# Fitting a helical minibinder around a capsid protein's tyrosine

A tyrosine on one of the target's strands was the landmark of this site, offering both a ring to pack against and a hydroxyl for hydrogen bonds. The target was a capsid protein of unidentified origin, possibly a single domain, and the binder had 65 residues.

Target: MPRRGYKRPRRTKRKYSVQQKAFGFDAAKDTTSQIEVVPSTTTEGTRKVKNITVSATCGPPEAEAPLYWAIVYVPEGTSPGGLNIATTAGQSTGLYEPNQFVMNCGVIDPSAGPIRFWSPLARNLNDGDRIYLLIRHLATVTIPIRTLIRYAIAY

Starting binder: HHDEENEQAQLLQMLQLAIALEAKFEQGMSIEEVEEFLEEFAEETGNPGVESMMEVFLRFLRRRQ

Structure prediction before any mutation:
Amino acid sequence: MPRRGYKRPRRTKRKYSVQQKAFGFDAAKDTTSQIEVVPSTTTEGTRKVKNITVSATCGPPEAEAPLYWAIVYVPEGTSPGGLNIATTAGQSTGLYEPNQFVMNCGVIDPSAGPIRFWSPLARNLNDGDRIYLLIRHLATVTIPIRTLIRYAIAY
Amino acid sequence: HHDEENEQAQLLQMLQLAIALEAKFEQGMSIEEVEEFLEEFAEETGNPGVESMMEVFLRFLRRRQ
Repeated sequence: MPRRGYKRPRRTKRKYSVQQKAFGFDAAKDTTSQIEVVPSTTTEGTRKVKNITVSATCGPPEAEAPLYWAIVYVPEGTSPGGLNIATTAGQSTGLYEPNQFVMNCGVIDPSAGPIRFWSPLARNLNDGDRIYLLIRHLATVTIPIRTLIRYAIAY
Repeated sequence: HHDEENEQAQLLQMLQLAIALEAKFEQGMSIEEVEEFLEEFAEETGNPGVESMMEVFLRFLRRRQ
């Protein structure tokens, strides 16, 4: 990718490139961990993202608790600090507000070896839009998680 | 056939239900009550993704009793 002078390219066919990054974190008990999968950008125009896959391994196998997860589209202006996998009877949870879109979610067994969080959806992103992975668990211990994030993106 | 949006909403509803039920199970709700709630919801949706989540979730809870 040329570094200098990059501007809106001429109207050639969009070409996807695969992005990959490693990210590790400690998932605290009953706390929604917020992992940035696709960050915002300063590049003008709409990006298209597809094939989101986050491979992961968890710490000690004795942590036998389900992981609750969601991959979410986060429009510009929405605070990442409000992103939560809600368990309360309360109203607004941020994640489940009409202005947030879940791209996939589930419950996964972290003790079964390597695990995968993924979405079958493709998404158009404006400059300030982002995609996050959310993980929550109710185990009594902190679960260390190491991830490899992959997705295809076209500018 | 129909609603991809409805299917995603059902998955989200199942996720929220599962977390709430795990908390209630830890507070003493019986496994039979949890199973009844989840099986009823899964039947109502007919969504294979919801059913898959239920199976994973219940496997965890059954191991804890």

All structures and binding effects here were computed rather than measured, so they could be mistaken.

The binder's first helix lay across that tyrosine, target Tyr68, while its third reached the target loops carrying Pro66 and Asp109. Each trial made two binder mutations in the parent, meaning the best design so far.

## The third helix and the Pro66 loop

Trial 1 changed Phe60 to Tyr and Arg64 to Met, which seemed strongly unfavorable to predicted binding. Tyr60 kept the phenylalanine's packing on target Glu64, Ala65 and Pro66 but lost target Asp109. Met64 gave up the arginine's light touch on the Pro66 loop, and binder Phe57 left target Tyr68. The added hydroxyl may have fitted poorly, or the positive charge may have been missed near an acidic loop.

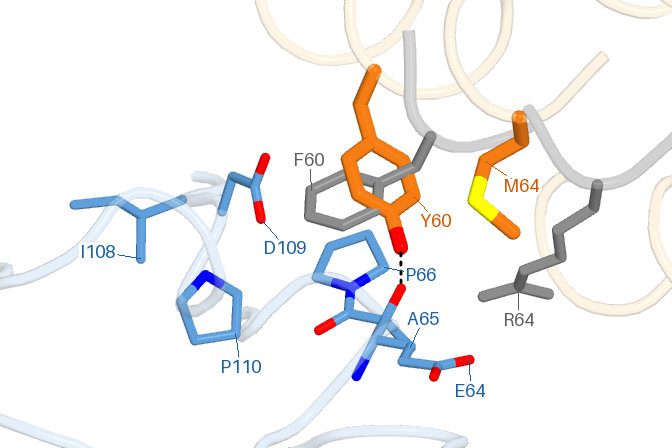
Phe60 to Tyr and Arg64 to Met near target Glu64, Pro66 and Asp109, with old side chains gray, new ones orange and target residues blue. Only one of the repeated predictions is pictured each time, with dashes for its possible hydrogen bonds; a bond that most other predictions lack is treated as absent in the text.

## The central strands

Trial 2 made Leu11 to Trp and Leu15 to Ile: predicted binding deteriorated versus the parent. Trp11 packed on target Cys105, which the leucine had only grazed. Ile15 kept target Tyr68 and Gly106 while trading Ile85 for Cys105. These contacts did not explain the loss, though a bulky indole could have been awkward against the strand.

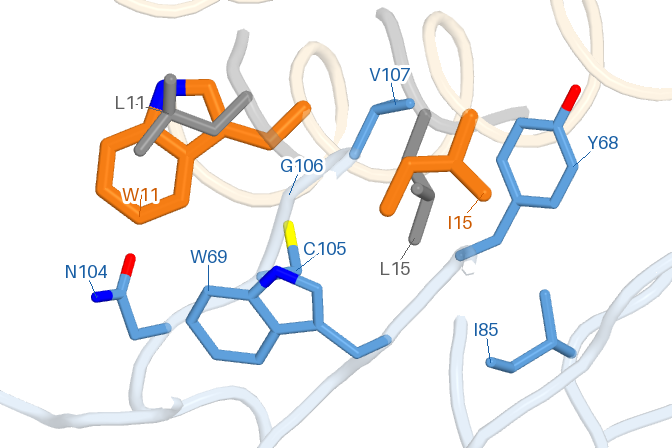
Leu11 to Trp and Leu15 to Ile beside target Tyr68, Ile85, Cys105 and Gly106.

Trial 3 changed Leu15 to Val and Met53 to Asn, and my reading of the prediction was that binding strengthened greatly. Val15 packed on target Tyr68, Cys105 and Gly106, the same partners isoleucine had found. Met53 had lain along target Cys105 to Val107, whereas Asn53 packed on Gly106 and hydrogen-bonded to the backbone of Val107. Binder Met14 also gained contact with that valine.

Glycine leaves a strand's backbone exposed, so shorter side chains plausibly let the helices settle closer, with the amide satisfying a backbone polar group. Neither mutation could be credited alone, and both were carried forward.

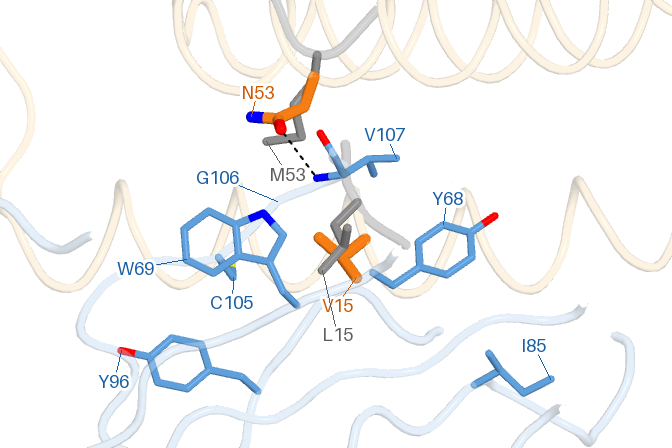
Leu15 to Val and Met53 to Asn against target Tyr68, Cys105, Gly106 and Val107.

## The rim of the site

With Glu5 to Trp and Arg63 to Phe in trial 4, predicted binding dropped. Trp5 reached target Asn99 and Gln100, where the glutamate had made no lasting contact. Arg63 had hovered near target Asp109 and Ser111, while Phe63 merely brushed target Glu64. Exchanging charges for aromatics probably suited these polar margins poorly.

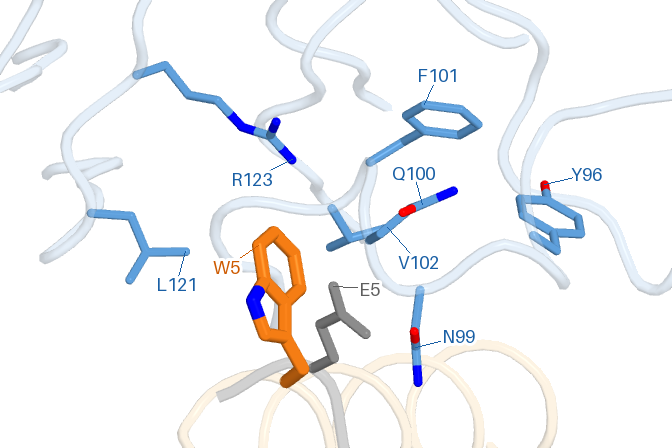
Glu5 to Trp near target Asn99 and Gln100.

Trial 5 made Leu11 to Phe and Ala23 to Pro, which the model said likely diminished binding sharply. Phe11 only skimmed target Asn104 and Cys105, as leucine had. Pro23 packed on target Leu138 more fully than alanine, but proline lacks the backbone NH that a helix needs. I suspected strain in the first helix, although both losing trials at position 11 had also put an aromatic there.

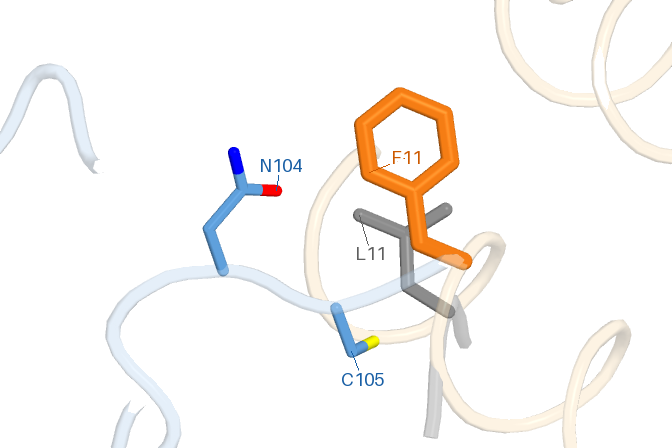
Leu11 to Phe beside target Asn104 and Cys105.

## The loops around Pro66, Leu138 and Asn84

In trial 6, Glu26 to Gln and Phe60 to Leu appeared favorable to predicted binding. Glu26 had lacked a stable partner, while Gln26 hydrogen-bonded to the backbone of target Leu138. An amide can donate a hydrogen bond as well as accept one, which a carboxylate cannot.

Leu60 held target Ala65, Pro66 and Asp109 while releasing Glu64 and Pro110. Binder Phe57 gained target Pro66 and Val107, and the backbone of binder Ala18 hydrogen-bonded to target Tyr68. Removing the ring may have let its neighbors seat better. Both mutations joined the parent.

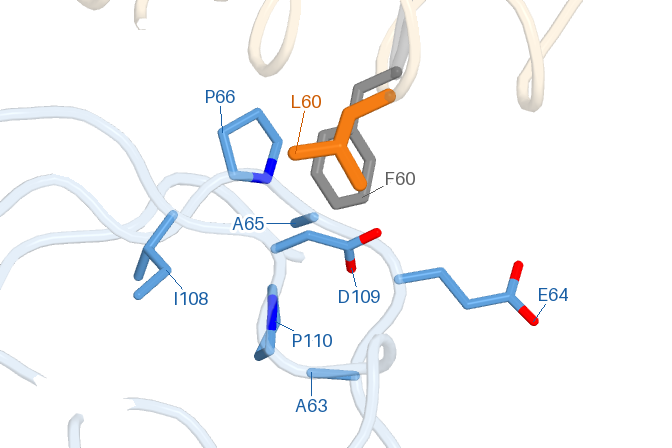
Phe60 to Leu among target Ala65, Pro66 and Asp109.

Trial 7 tested Gln16 to Asn and Arg64 to Trp: computed binding fell below the parent's. Both old residues had made only glancing contact. Asn16 hydrogen-bonded to the backbone of target Asn84 and packed on Leu95, while Trp64 covered target Glu64 to Pro66 and hydrogen-bonded to the Glu64 backbone. Those gains left the decline unexplained, though asparagine is a poorer helix former and the arginine's charge was gone.

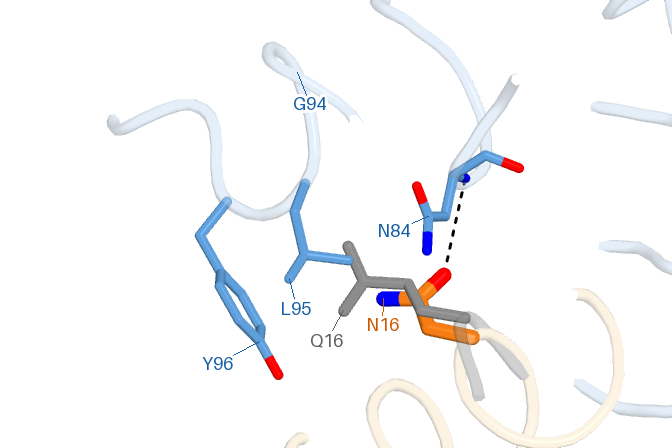
Gln16 to Asn near target Asn84 and Leu95.

## Either side of Tyr68

Trial 8 changed Leu12 to Ala and Ala20 to Ile, and my guess from the modelling was that binding stayed about the same. Ala12 gave up firm packing on target Leu95, while Ile20 went beyond alanine's slight touch on target Ile85 to pack on Thr87 through Ala89. The changes may have cancelled, or neither mattered much. The parent was kept.

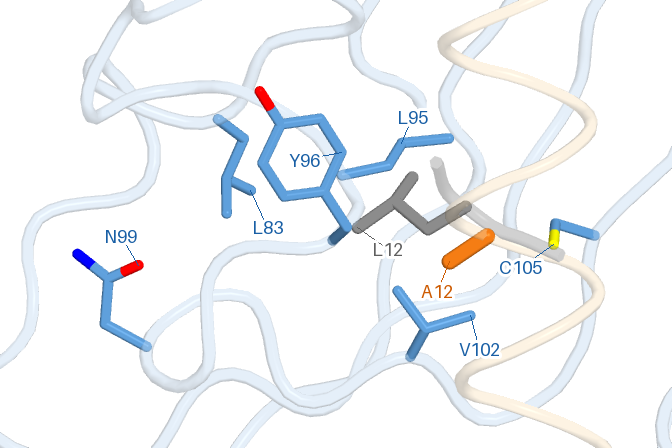
Leu12 to Ala facing target Leu95, Tyr96 and Val102.

Given Glu22 to Asp and Leu60 to Val in trial 9, predicted binding stayed level. Asp22 lost target Pro66 but kept Leu138 and the hydrogen bond to Tyr68. Val60 touched the same target residues as leucine. Binder Ala18 lost its hydrogen bond with no evident net cost. Shortening seemed tolerable here with the carboxylate and aliphatic character preserved.

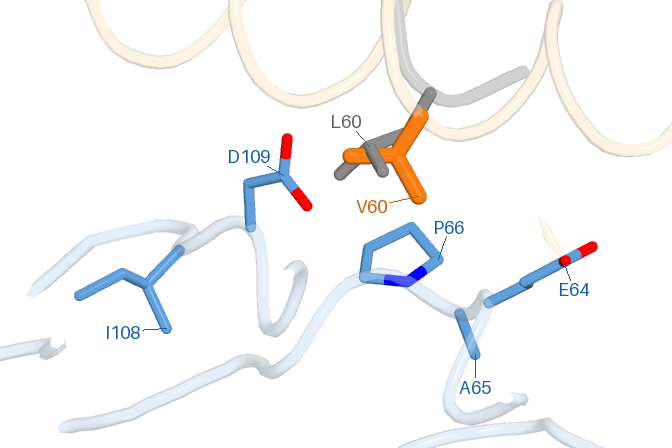
Leu60 to Val beside target Ala65, Pro66 and Asp109.

## The Val107 to Asp109 stretch

Trial 10 made Ile19 to Val and Val56 to Phe, and the model suggested much weaker binding. No reliable binding arrangement emerged, so the new contacts were unknown. In the parent, Ile19 had packed on target Tyr68, Leu83 and Ile85, and Val56 on target Ile108. A ring may have overfilled the space at 56, or valine may have underfilled it at 19.

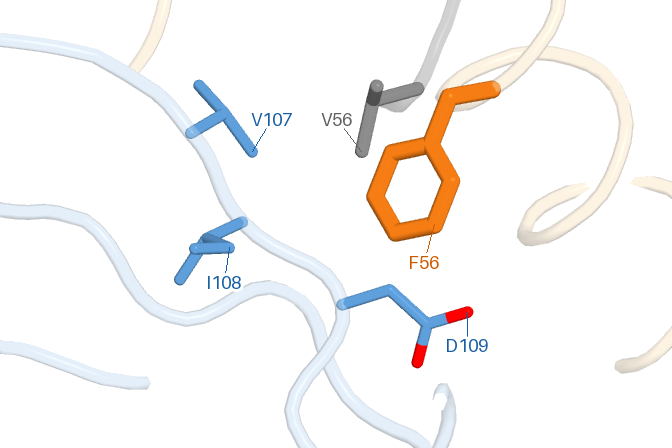
Val56 to Phe near target Val107, Ile108 and Asp109, with the variant laid onto the parent's pose.

In trial 11, Asn53 to Ser and Arg59 to Glu looked highly unfavorable to modelled binding. The binder shifted, and neither new residue held a target contact. Gone were the Asn53 hydrogen bond to target Val107 and the Arg59 salt bridge to target Asp109, and some first-helix contacts slipped too. Serine was probably too short to reach the strand, and glutamate may have been repelled by the aspartate.

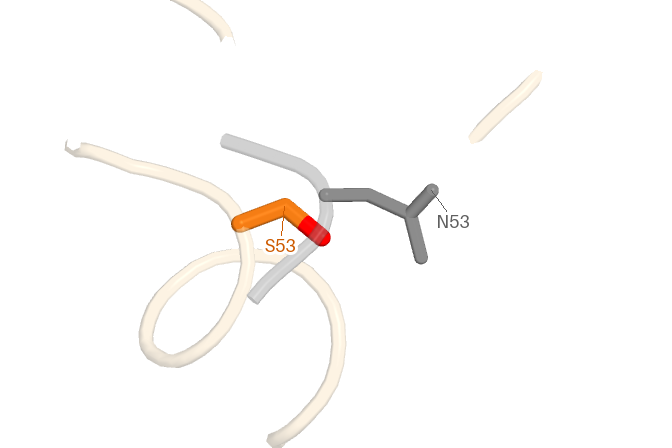
Asn53 to Ser, with the old binder laid onto the new pose and no target residue close enough to draw.

## Along the first helix and across to the third

Trial 12 introduced Leu12 to Ile and Ala20 to Gly: predicted binding held steady. Ile12 kept target Leu95 and added Tyr96 and Val102. Gly20 just brushed target Thr87, where alanine had brushed Ile85. Together with trial 8, this suggested that neither position was particular about size.

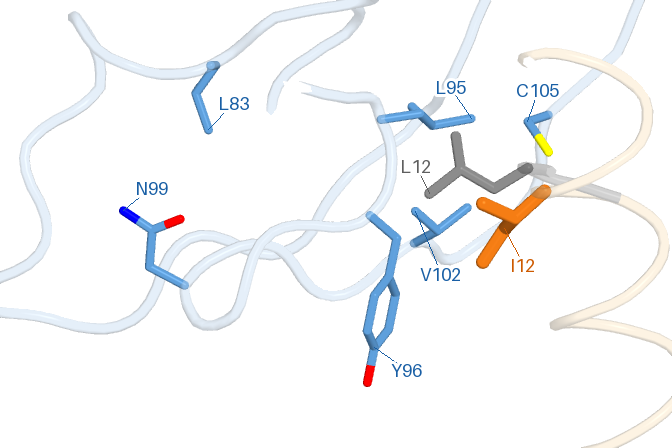
Leu12 to Ile against target Leu95, Tyr96 and Val102.

Trial 13 changed Gln8 to Ser and Arg59 to Lys, which I took to leave predicted binding unchanged. Position 8 remained marginal, moving from target Val102 through Cys105 toward Asn99. Lys59 lost the salt bridge to target Asp109, while binder Gln16 gained a hydrogen bond to the backbone of target Asn84. The bridge therefore looked dispensable, at least with the positive charge retained.

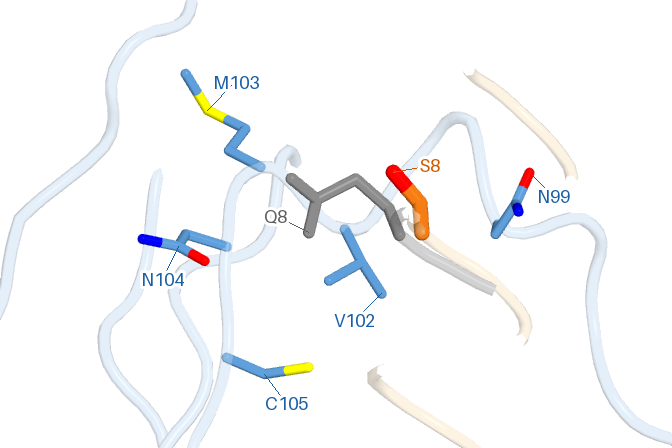
Gln8 to Ser near target Asn99, Val102 and Cys105.

With Leu12 to Val and Ile19 to Met in trial 14, computed binding remained level. Val12 added target Val102 and Cys105 to the existing Leu95 contact. Met19 kept target Tyr68 and Ile85, lost Leu83, and extended to Ala86, Arg136 and Leu138. This patch apparently accepted a longer, flexible hydrophobe without rewarding it.

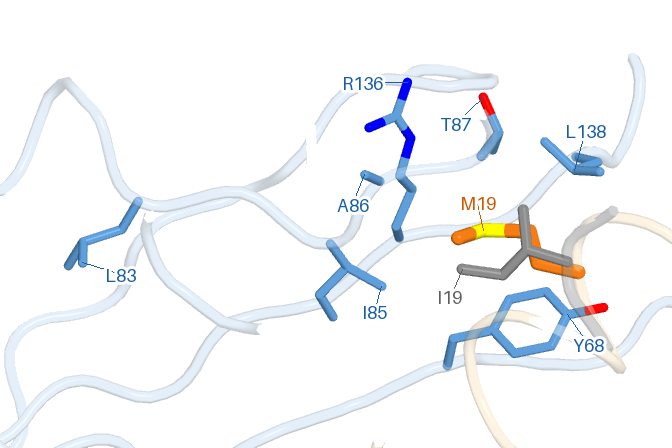
Ile19 to Met among target Tyr68, Ile85, Arg136 and Leu138.

Trial 15 made Ala9 to Gln and Val56 to Arg, which by the model's account likely cut binding severely. The variant could not be placed on the target with confidence. Ala9 had rested on target Asn99, and Val56 on target Ile108. Both enlargements at 56 had now coincided with an uncertain pose, pointing to limited room, although each came with another mutation that could have contributed.

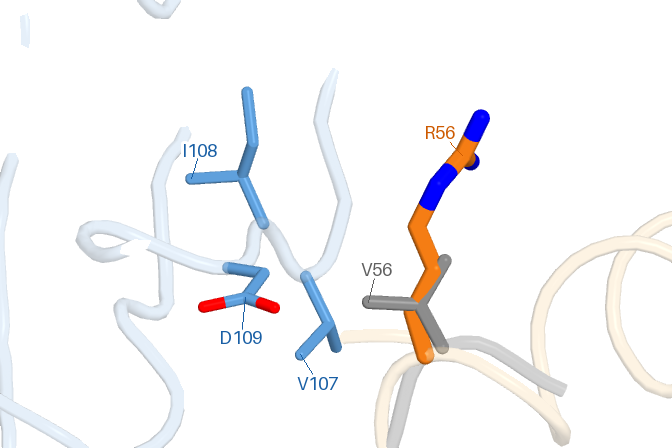
Val56 to Arg beside target Val107, Ile108 and Asp109, with the variant laid onto the parent's pose.

In trial 16, His2 to Leu and Leu12 to Phe seemed inconsequential for predicted binding. Position 2 had no stable target contact either way. Phe12 exchanged target Leu95 for Leu83, Tyr96, Asn99, Val102 and Cys105. With everything from alanine to phenylalanine tolerated, this spot appeared roomy and of little consequence.

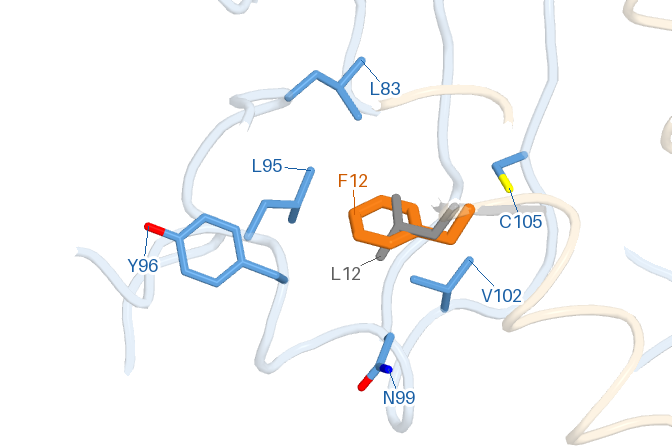
Leu12 to Phe among target Leu83, Tyr96, Val102 and Cys105.

## Between Pro66, Tyr68 and Leu138

Trial 17 tried Glu22 to Gln and Arg64 to Lys: predicted binding deteriorated badly. No trustworthy pose was available to inspect. Glu22 had hydrogen-bonded to target Tyr68 and packed on Pro66 and Leu138, while Arg64 had only skirted the Pro66 loop. Since aspartate was tolerated at 22, the carboxylate may have mattered, being a stronger acceptor than an amide. However, every trial replacing Arg64 also lost ground, even this one that kept its charge.

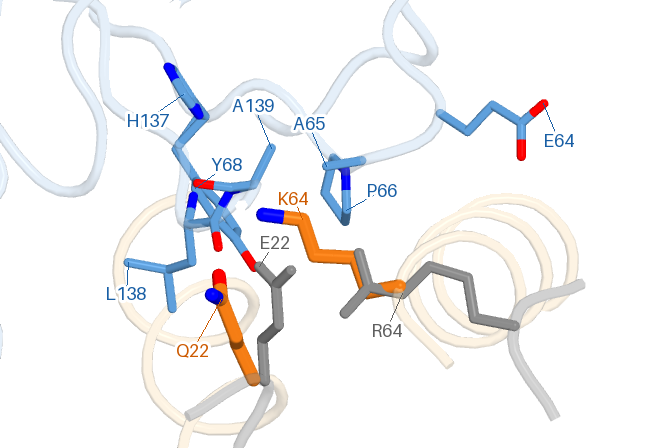
Glu22 to Gln and Arg64 to Lys near target Glu64, Pro66, Tyr68 and Leu138, with the variant laid onto the parent's pose.

Trial 18 changed Ile19 to Leu and Ala23 to Leu, and my reading was that expected binding barely moved. Leu19 retained target Tyr68 and Ile85, trading Leu83 for Ala86, Thr87, Arg136 and Leu138. Leu23 turned alanine's faint contact with target Leu138 into real packing. As with methionine at 19, wider coverage brought no apparent benefit.

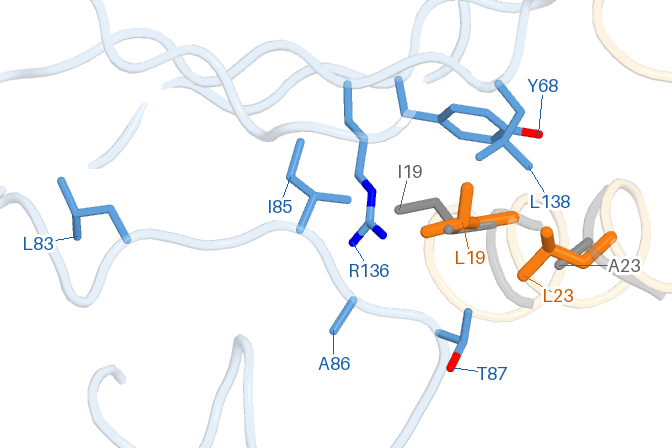
Ile19 to Leu and Ala23 to Leu beside target Tyr68, Ile85 and Leu138.

## What the target asked of a binder

The best design came from trial 6 and carried Leu15 to Val, Met53 to Asn, Glu26 to Gln and Phe60 to Leu. It was predicted to bind far better than the start, with a confidently modelled interface.

Final binder: HHDEENEQAQLLQMVQLAIALEAKFQQGMSIEEVEEFLEEFAEETGNPGVESNMEVFLRLLRRRQ

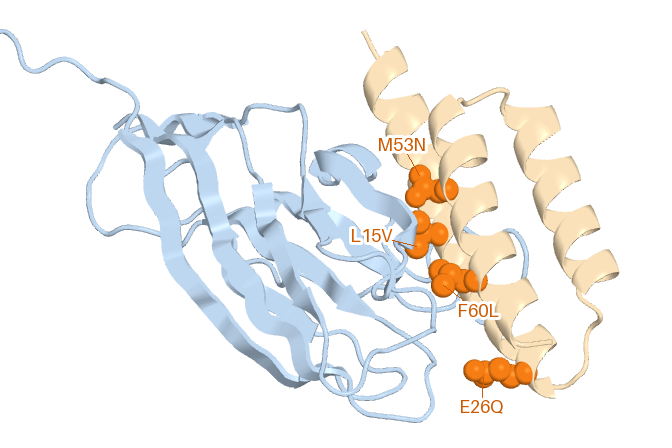
The final complex, with the target pale blue, the binder pale orange and side chains differing from the start as orange spheres.

Because mutations came in pairs, preferences at single positions remained inferences. Around target Tyr68, the predictions favored a compact valine at binder position 15, isoleucine, leucine or methionine at 19, and a carboxylate at 22, with binder Ala18 and Phe57 also meeting the tyrosine. They favored amides at 53 and 26, which reached the backbones of target Val107 and Leu138.

On the third helix, they favored a small hydrophobe at 56 against target Ile108 and leucine or valine at 60 against target Pro66. Near the target's acidic loops, they favored a positive charge at 59 and the original arginines at 63 and 64. Binder positions 12 and 20 were permissive.

The predictions argued against bulk at 56, aromatics at 5 and 11, proline at 23, serine at 53 and a negative charge facing target Asp109. Overall, they favored modest side chains and hydrogen bonds to exposed target backbone over simply covering more surface.